# Reading a minibinder's interface with cardiac myosin-binding protein C

The starting design is a helical minibinder of 83 residues. Its second and third helices lie against a strand-rich portion of the target, cardiac myosin-binding protein C. Every structure here, and every gain, loss or tie, is a computed estimate rather than a measurement.

Target sequence: MHHHHHHSSMDDPIGLFVMRPQDGEVTVGGSITFSARVAGASLLKPPVVKWFKGKWVDLSSKVGQHLQLHDSYDRASKVYLFELHITDAQPAFTGGYRCEVSTKDKFDCSNFNLTVHEAM

Starting binder: MSAEEAVIFYKKFIENVEALEGNPPAIDKNRDEFYFEFYALKRQIKKTKNKKIKKKLKKLLKRLAKMLKKYQKMMSKIEEANA

Backbone model:
Amino acid sequence: MHHHHHHSSMDDPIGLFVMRPQDGEVTVGGSITFSARVAGASLLKPPVVKWFKGKWVDLSSKVGQHLQLHDSYDRASKVYLFELHITDAQPAFTGGYRCEVSTKDKFDCSNFNLTVHEAM
Amino acid sequence: MSAEEAVIFYKKFIENVEALEGNPPAIDKNRDEFYFEFYALKRQIKKTKNKKIKKKLKKLLKRLAKMLKKYQKMMSKIEEANA
């Protein structure tokens, strides 16, 4: 992380993730789910999540037979769960991914990798 | 920092963001800072009580939002073309 001059360092965002997505591996044709959890107890509205391949390609435009996005809320723990579901994985899906979460005035992000292995 | 200092800081920050137009490697490298500072500016607006200064900060927020939307769209196309 680069340190830049900021007058607002005391106001820097507190992290939003209770659980960050972890790197994953799957064999071609297989399925895998990436998950992020965000505490909701202090939030008036659900946080907004965005999933990316790389840094810039928003996966909401890629929802289809290989990719689904789900969210849910656990009332007991007051935790939001955000999921990226990949099915029938292809070698081209290998690469870096990114989960961004925001509220009205806070932002956080988490990078993770998917490796799709060829079958033996 | 004071609200007046925040106007000066964010105006300069946004000018620096705008100066990166036409430089995809620099936009890519600095993406996280753009969004962290965008939300920091939202927090500054929330805690600013002076109406005149708050209006200035809101105009700066809209200016930065427009630029980030432009960069998101442009960089997404570049990244897809290189995939």
């Amino acid at each position: 992380m680069h340190h830049h001059h900021h007058h607002s360092s005391m106001d820097d965002p507190i992290g939003l993730f209770v659980m960050r997505p972890q790197d994953g591996e799957v064999t071609v044709g297989g399925s895998i789910t990436f998950s992020a959890r965000v505490a909701g107890a202090s939030l008036l509205k659900p946080p907004v999540v965005k999933w990316f391949k790389g840094k810039w390609v928003d996966l909401s435009s890629k929802v289809g037979q290989h990719l689904q996005l789900h969210d849910s809320y656990d009332r007991a723990s007051k935790v939001y769960l955000f999921e990226l579901h990949i099915t029938d994985a292809q070698p081209a899906f290998t690469g870096g991914y990114r989960c961004e979460v925001s509220t009205k005035d806070k932002f956080d992000c988490s990078n993770f990798n998917l490796t799709v292995h060829e079958a033996m | 920092m004071s609200a007046e200092e925040a106007v000066i800081f964010y105006k300069k920050f946004i000018e620096n963001v705008e100066a990166l137009e036409g430089n995809p490697p620099a936009i890519d490298k600095n993406r996280d800072e753009f969004y962290f500072e965008f939300y920091a500016l939202k927090r500054q607006i929330k805690k600013t009580k002076n109406k005149k200064i708050k209006k200035k900060l809101k105009k700066l927020l809209k200016r930065l939002a427009k630029m980030l939307k432009k960069y998101q769209k442009m960089m997404s196309k570049i990244e897809e073309a290189n995939a």

Binder helices 2 and 3 flank the target's Trp56. Farther along, helix 2 covers the target's Phe107 and the loop around Asp105. Each variant is compared with the working design, the best so far. Substituted residues always belong to the binder, and their contact partners to the target.

## R31F

Arg31, on helix 2, touches the target's Trp56, hydrogen-bonds to the Lys55 backbone and forms a salt bridge with Glu100, though it sits near the like-charged Arg98. How does phenylalanine fare here?

Prediction: The substitution destabilizes the complex. Phe31 keeps only the Trp56 contact, and several polar links elsewhere disappear. Leaving Glu100 without its partner probably contributes.

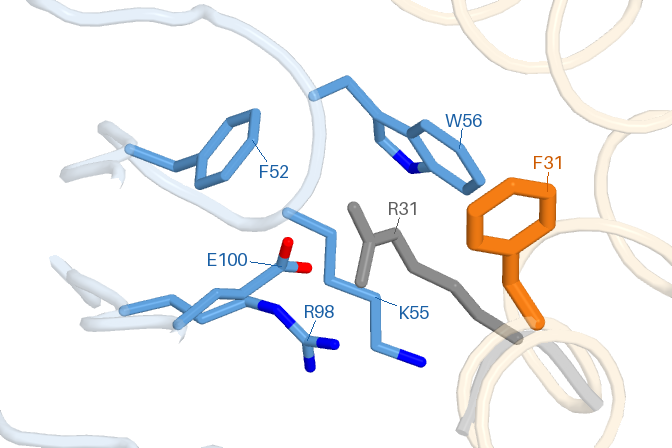
R31F near target Lys55, Trp56 and Glu100, with the old side chain gray, the new one orange and target residues blue. In every panel, a dashed line is a polar contact in that particular model; the text counts only contacts that most of the models share.

## R31Y

Tyrosine offers a ring plus a hydroxyl. Can it stand in for Arg31 beside the target's Lys55, Trp56 and Glu100?

Prediction: This complex is also less stable. Tyr31 meets only Trp56, and binder Glu79 loses hydrogen bonds to the target backbone. The hydroxyl apparently cannot replace arginine's charge.

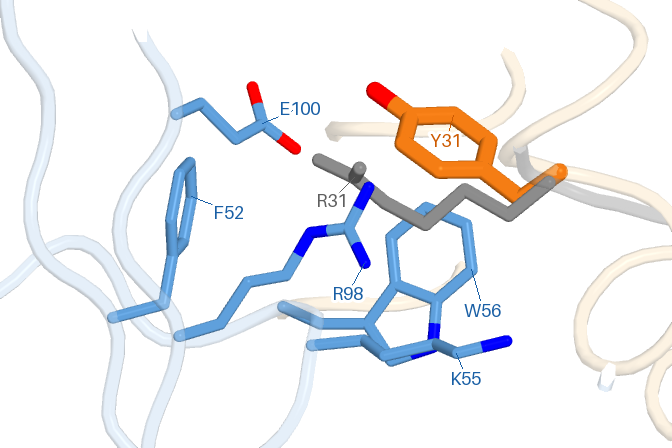
R31Y beside target Trp56, Arg98 and Glu100.

## F9H, D32Y, F36I and Y39I

Phe9 has no lasting target contact, Asp32 pairs with Arg98, and Phe36 rests on Phe107. Tyr39 lies across Ser102 and Lys104 through Phe107, hydrogen-bonding to Ser102. What happens when all four change?

Prediction: Stability falls sharply. The binder shifts, Tyr32 and Ile36 lose touch with the target, and Ile39 reaches only Phe107. Lost charge pairing and reduced coverage are both plausible causes.

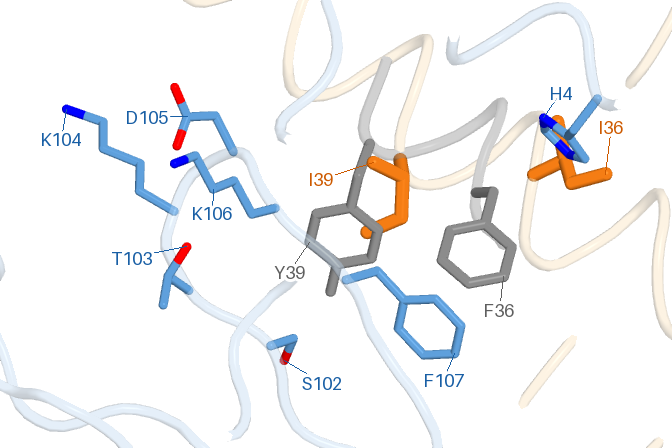
Y39I and F36I near target Ser102, Asp105 and Phe107.

## F9W, Y10F, D28E and Y39R

Phe9 and Tyr10 make no regular contact. Asp28 pairs with the target's Lys55 and hydrogen-bonds to Trp56, while Tyr39 covers the Asp105 loop. Do a longer acid and a positive charge fit?

Prediction: The complex is strongly destabilized, with no reliable binding arrangement. Arginine may be uncomfortable near the loop's lysines, but no single substitution can be blamed.

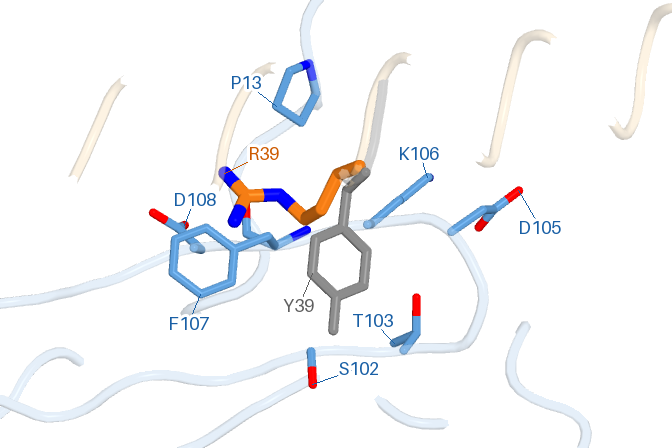
Y39R, overlaid on the earlier pose, near target Asp105, Lys106 and Phe107.

## M1I, Y39K, K42R and E79T

Met1 is free of steady contacts. Tyr39 and Lys42 hold the target's Asp105 loop, and Glu79 hydrogen-bonds to the backbone from Lys55 to Val57. How does changing both ends of the interface play out?

Prediction: A large loss of stability follows, and the binder's placement is uncertain. Removing the ring at 39 and shortening residue 79 could weaken both ends at once.

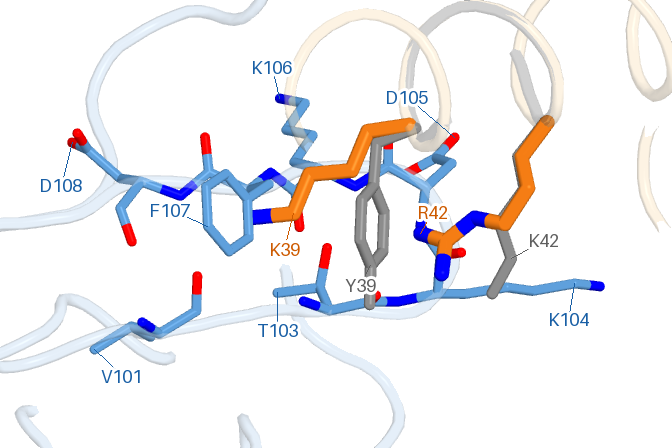
Y39K and K42R, superimposed on the earlier pose, by target Lys104, Asp105 and Phe107.

## R31F, Y39F, Q72R and E79Q

Arg31 pairs with the target's Glu100, and Tyr39 hydrogen-bonds to Ser102. On helix 3, Gln72 and Glu79 both touch Trp56 and bond to its backbone. What does this combination do?

Prediction: It stabilizes the complex and becomes the working design. Phe31 lies against Trp56 while Arg72 takes over the Glu100 salt bridge, despite nearby Lys50. Phe39 covers most of the old patch without a hydroxyl, Gln79 bonds to the Lys53 and Trp56 backbone, and binder Asp32 gains Lys55 as a partner.

The handover of Glu100 may explain why R31F, unfavorable alone, is acceptable here, although no substitution can take sole credit.

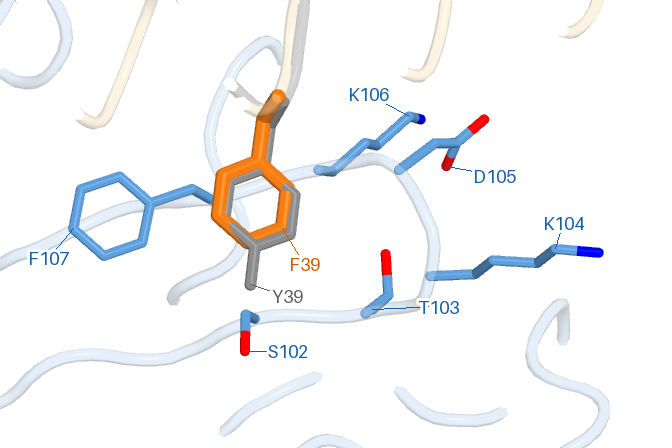
Y39F against target Ser102, Asp105, Lys106 and Phe107.

## F36L

Phe36 now touches the target's Phe107, Cys109 and His4, part of the construct's histidine tag. Does this position need a ring?

Prediction: Stability is essentially unchanged, and the working design keeps Phe36. Leu36 still reaches Phe107, along with His6 and His7, so a sizable aliphatic side chain seems sufficient.

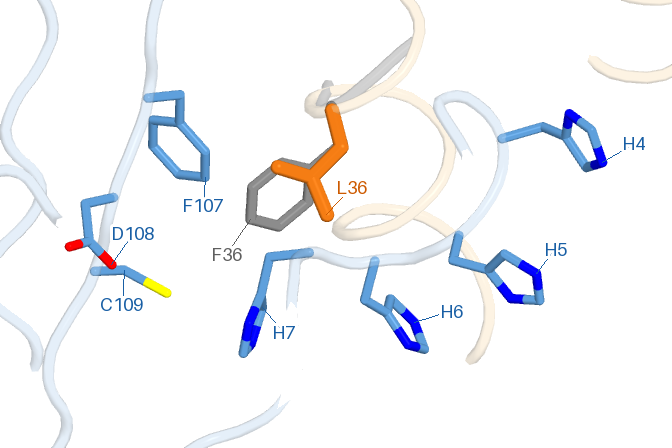
F36L between target Phe107 and histidines 4 to 7.

## D28H, F31Y, D32N and F36L

Asp28 and Phe31 contact the target's Trp56, Asp32 bridges Lys55 and Arg98, and Phe36 meets Phe107. What follows when this set replaces both acids?

Prediction: The variant greatly destabilizes the complex. His28 preserves the hydrogen bonds, and Tyr31 and Leu36 keep their aromatic partners, but Asn32 trades its salt bridges for a hydrogen bond to Arg98. Losing negative charge beside a basic patch is a likely cost.

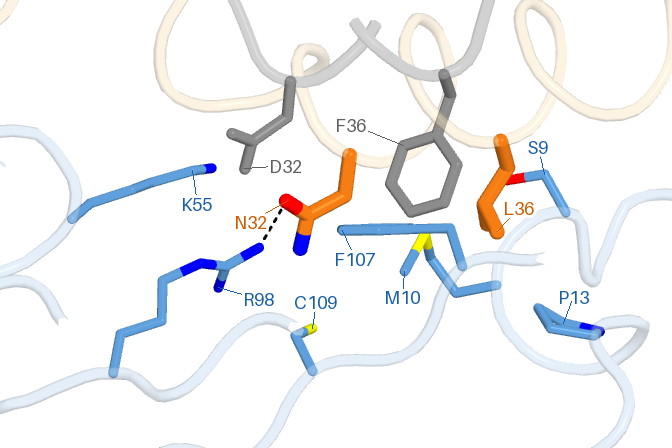
F36L and D32N near target Met10, Lys55, Arg98 and Phe107.

## I27L, D28S, K42R and M75K

Ile27 only grazes the target's Trp56, whereas Asp28 hydrogen-bonds to it and Met75 leans against it. Lys42 bonds to the Lys104 backbone. How does the interface respond to this set?

Prediction: The complex is much less stable, with no dependable pose to inspect. Lys75 may be a poor substitute for nonpolar methionine beside the tryptophan.

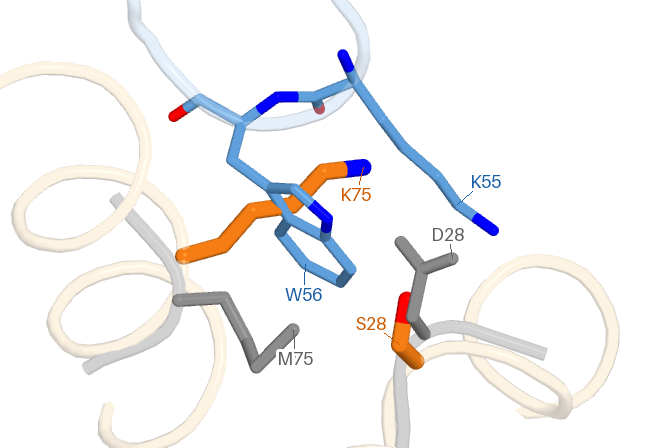
D28S and M75K, placed on the earlier pose, around target Lys55 and Trp56.

## P25E, F39Y, R72Q and Q79E

Pro25 makes no steady contact. The other substitutions restore starting residues where Phe39 covers the target's Asp105 loop, Arg72 pairs with Glu100 and Gln79 bonds to the Lys53 and Trp56 backbone. What does going back do?

Prediction: It destabilizes the complex substantially. Tyr39 regains its Ser102 hydrogen bond, but the Glu100 and Lys53 links vanish. As with R31F alone, Glu100 goes unpaired, which supports the handover idea.

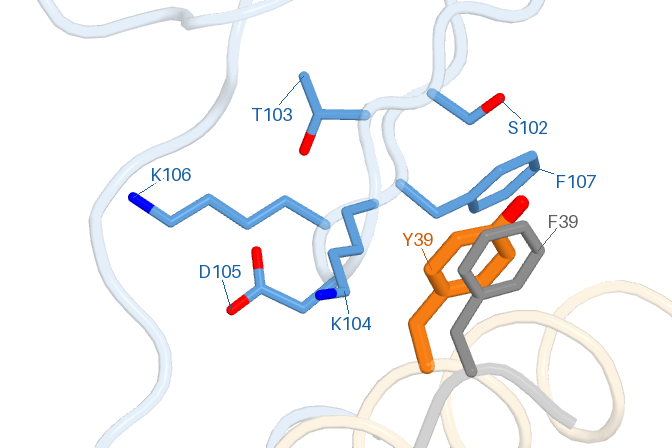
F39Y alongside target Ser102, Asp105 and Phe107.

## F39H, R72N, M75L and S76W

Phe39 covers the target's Asp105 loop. Arg72, Met75 and Ser76 all border Trp56, with Arg72 also reaching Glu100. Is there room for a different arrangement?

Prediction: Stability drops steeply, and the model cannot place the binder with confidence. Asn72 has no charge to offer Glu100, and Trp76 may crowd the site, though neither explanation is tested alone.

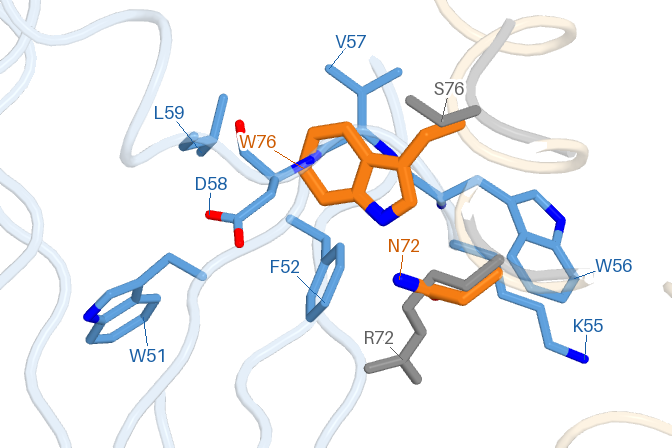
S76W and R72N, mapped onto the earlier pose, near target Trp56 and Val57.

## D28N, F31I, E33M and F36L

Asp28 and Phe31 sit against the target's Trp56, Glu33 lacks a regular partner, and Phe36 touches Phe107. What comes of removing two acids and two rings?

Prediction: The changes destabilize the complex. Asn28 keeps its hydrogen bonds and Ile31 still meets Trp56, but the binder moves and its Asp32 loses Lys55. Poorer charge and shape matching may both contribute.

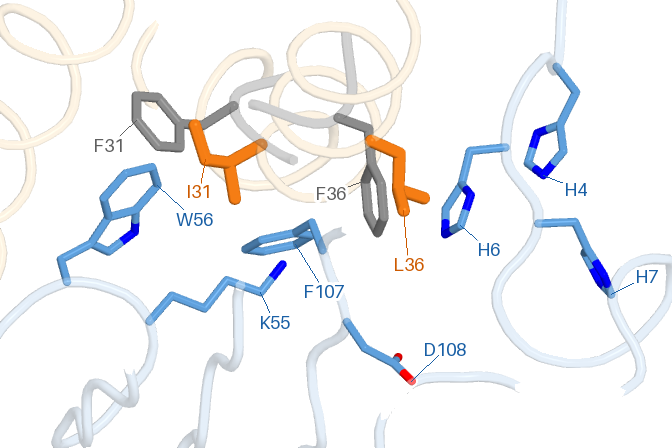
F36L and F31I by target Trp56 and Phe107.

## K11E, F36R, R72K and Q79E

Lys11 has no persistent contact. Phe36 touches the target's Phe107 and Cys109, Arg72 pairs with Glu100, and Gln79 bonds to the backbone around Trp56. How do charged replacements perform?

Prediction: The result is a less stable complex. Lys72 preserves the salt bridge, but Arg36 retains only Phe107 and Glu79 makes no backbone hydrogen bonds. Unlike glutamine, glutamate's charged side chain cannot donate to a carbonyl, which may matter here.

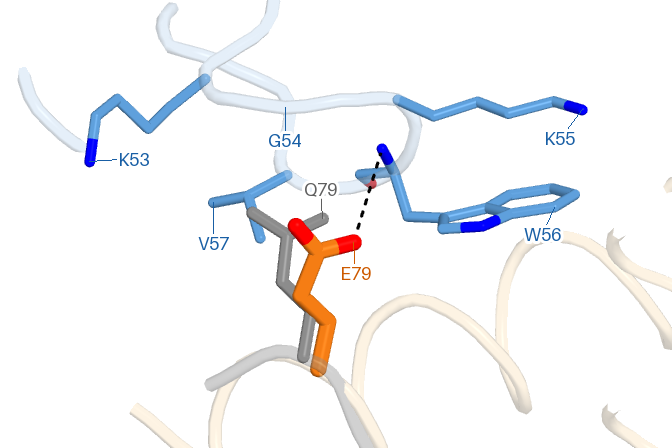
Q79E next to target Lys53, Trp56 and Val57.

## F31Y, D32N, F36L and R43D

Phe31 meets the target's Trp56, Asp32 bridges Lys55 and Arg98, and Phe36 meets Phe107. Arg43 touches Asp105 and bonds to its backbone. What if the negative charge moves along the helix?

Prediction: The complex is severely destabilized. Asn32 again forms no salt bridges, while Asp43 faces the like-charged Asp105. Repulsion there probably adds to the cost.

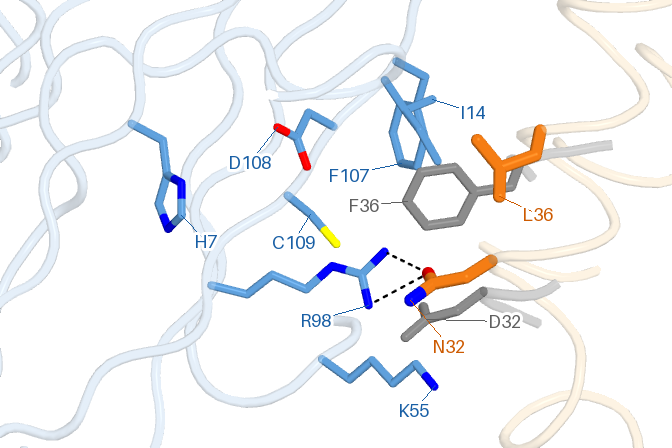
F36L and D32N among target Lys55, Arg98 and Phe107.

## E33Q, K42H, R43M and Q79F

Glu33 makes no sustained contact. Lys42, Arg43 and Gln79 hydrogen-bond to the target backbone, at Lys104, at Asp105 and around Trp56 respectively. Can less polar side chains do their jobs?

Prediction: This set brings a major loss of stability. His42 still touches Asp105, Met43 just brushes it and Phe79 meets Trp56, but their hydrogen bonds are gone and the binder shifts. Those bonds likely help hold it in place.

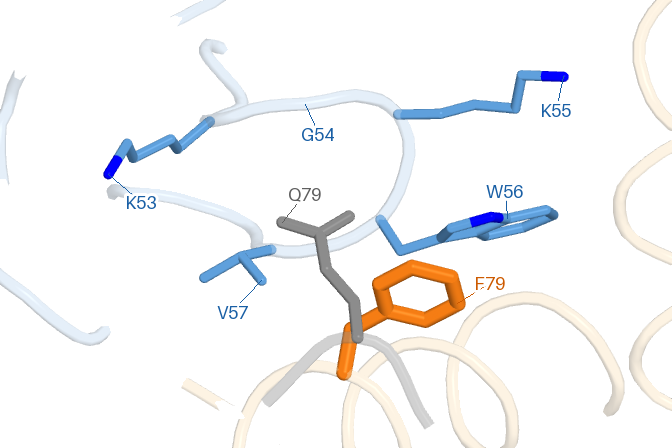
Q79F beside target Lys53, Trp56 and Val57.

## Y35M

Tyr35 rests against the target's Phe107. How does a flexible methionine compare?

Prediction: Methionine stabilizes the complex and joins the working design. Met35 keeps the Phe107 contact, binder Phe39 now reaches Lys104, and Arg72 is no longer close to the target's Lys50. Flexibility may allow a snugger fit, though the contacts do not establish why.

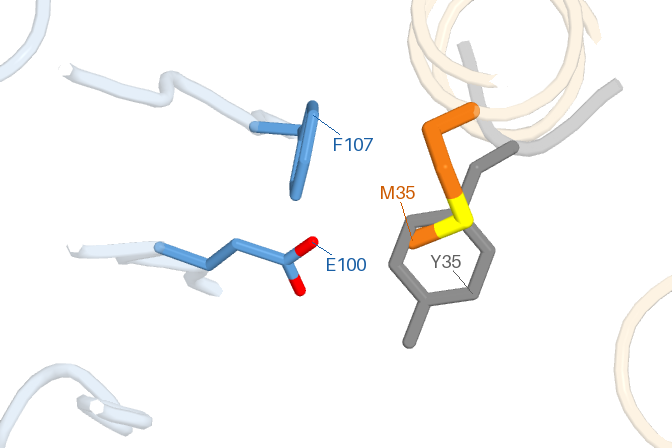
Y35M near target Glu100 and Phe107.

## F36V

Phe36 now spans the target's Phe107, Asp108 and Cys109, plus His5 and His7 of the tag. Will valine serve?

Prediction: Valine destabilizes the complex, so Phe36 stays. Val36 touches only His7. It appears too short to reach Phe107 as leucine did.

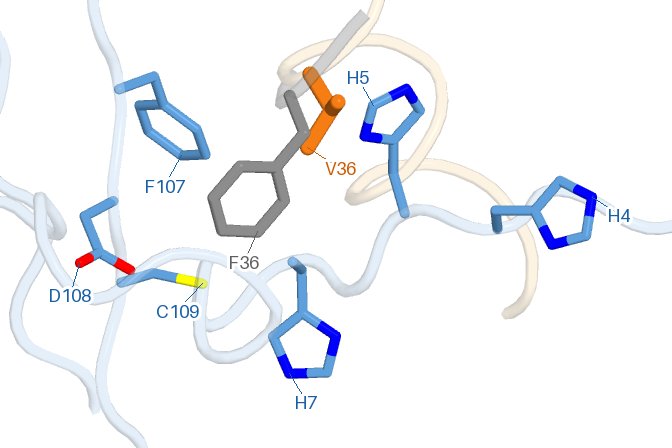
F36V near target His7, Phe107 and Cys109.

## What this target asks of a binder

The best design carries R31F, Y35M, Y39F, Q72R and E79Q. Its modelled interface is confident, and the complex is predicted to be far more stable than the starting one.

Final binder: MSAEEAVIFYKKFIENVEALEGNPPAIDKNFDEFMFEFFALKRQIKKTKNKKIKKKLKKLLKRLAKMLKKYRKMMSKIQEANA

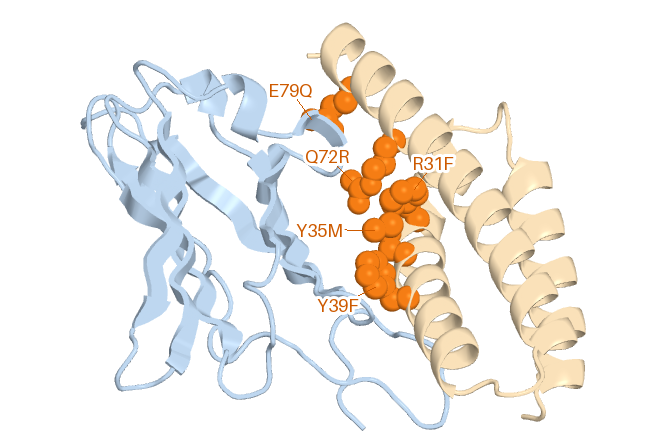
The final complex, with the target pale blue, the binder pale orange and the changed side chains as orange spheres.

The predictions favor nonpolar cover for two target aromatics. Binder Phe31 and Met75 lie against Trp56, while Met35, Phe36 and Phe39 gather around Phe107. Position 36 tolerates leucine, though its tag contacts may not carry over to the natural protein.

Around these patches, the favored design matches charges: binder Asp32 with target Lys55 and Arg98, Arg72 with Glu100, Lys46 with Asp105, and Glu80 with Lys62. Binder Asp28, Ser76 and Gln79 supply hydrogen bonds around Trp56, and Lys42 and Arg43 hold the backbone of the Asp105 loop.

The predictions argue against leaving Glu100 unpaired or shrinking residue 36 to valine. With less certainty, because these changes came in groups, they also disfavor neutralizing Asp32, placing a positive charge at 39 or an acid at 43, and giving up the backbone hydrogen bonds at either end.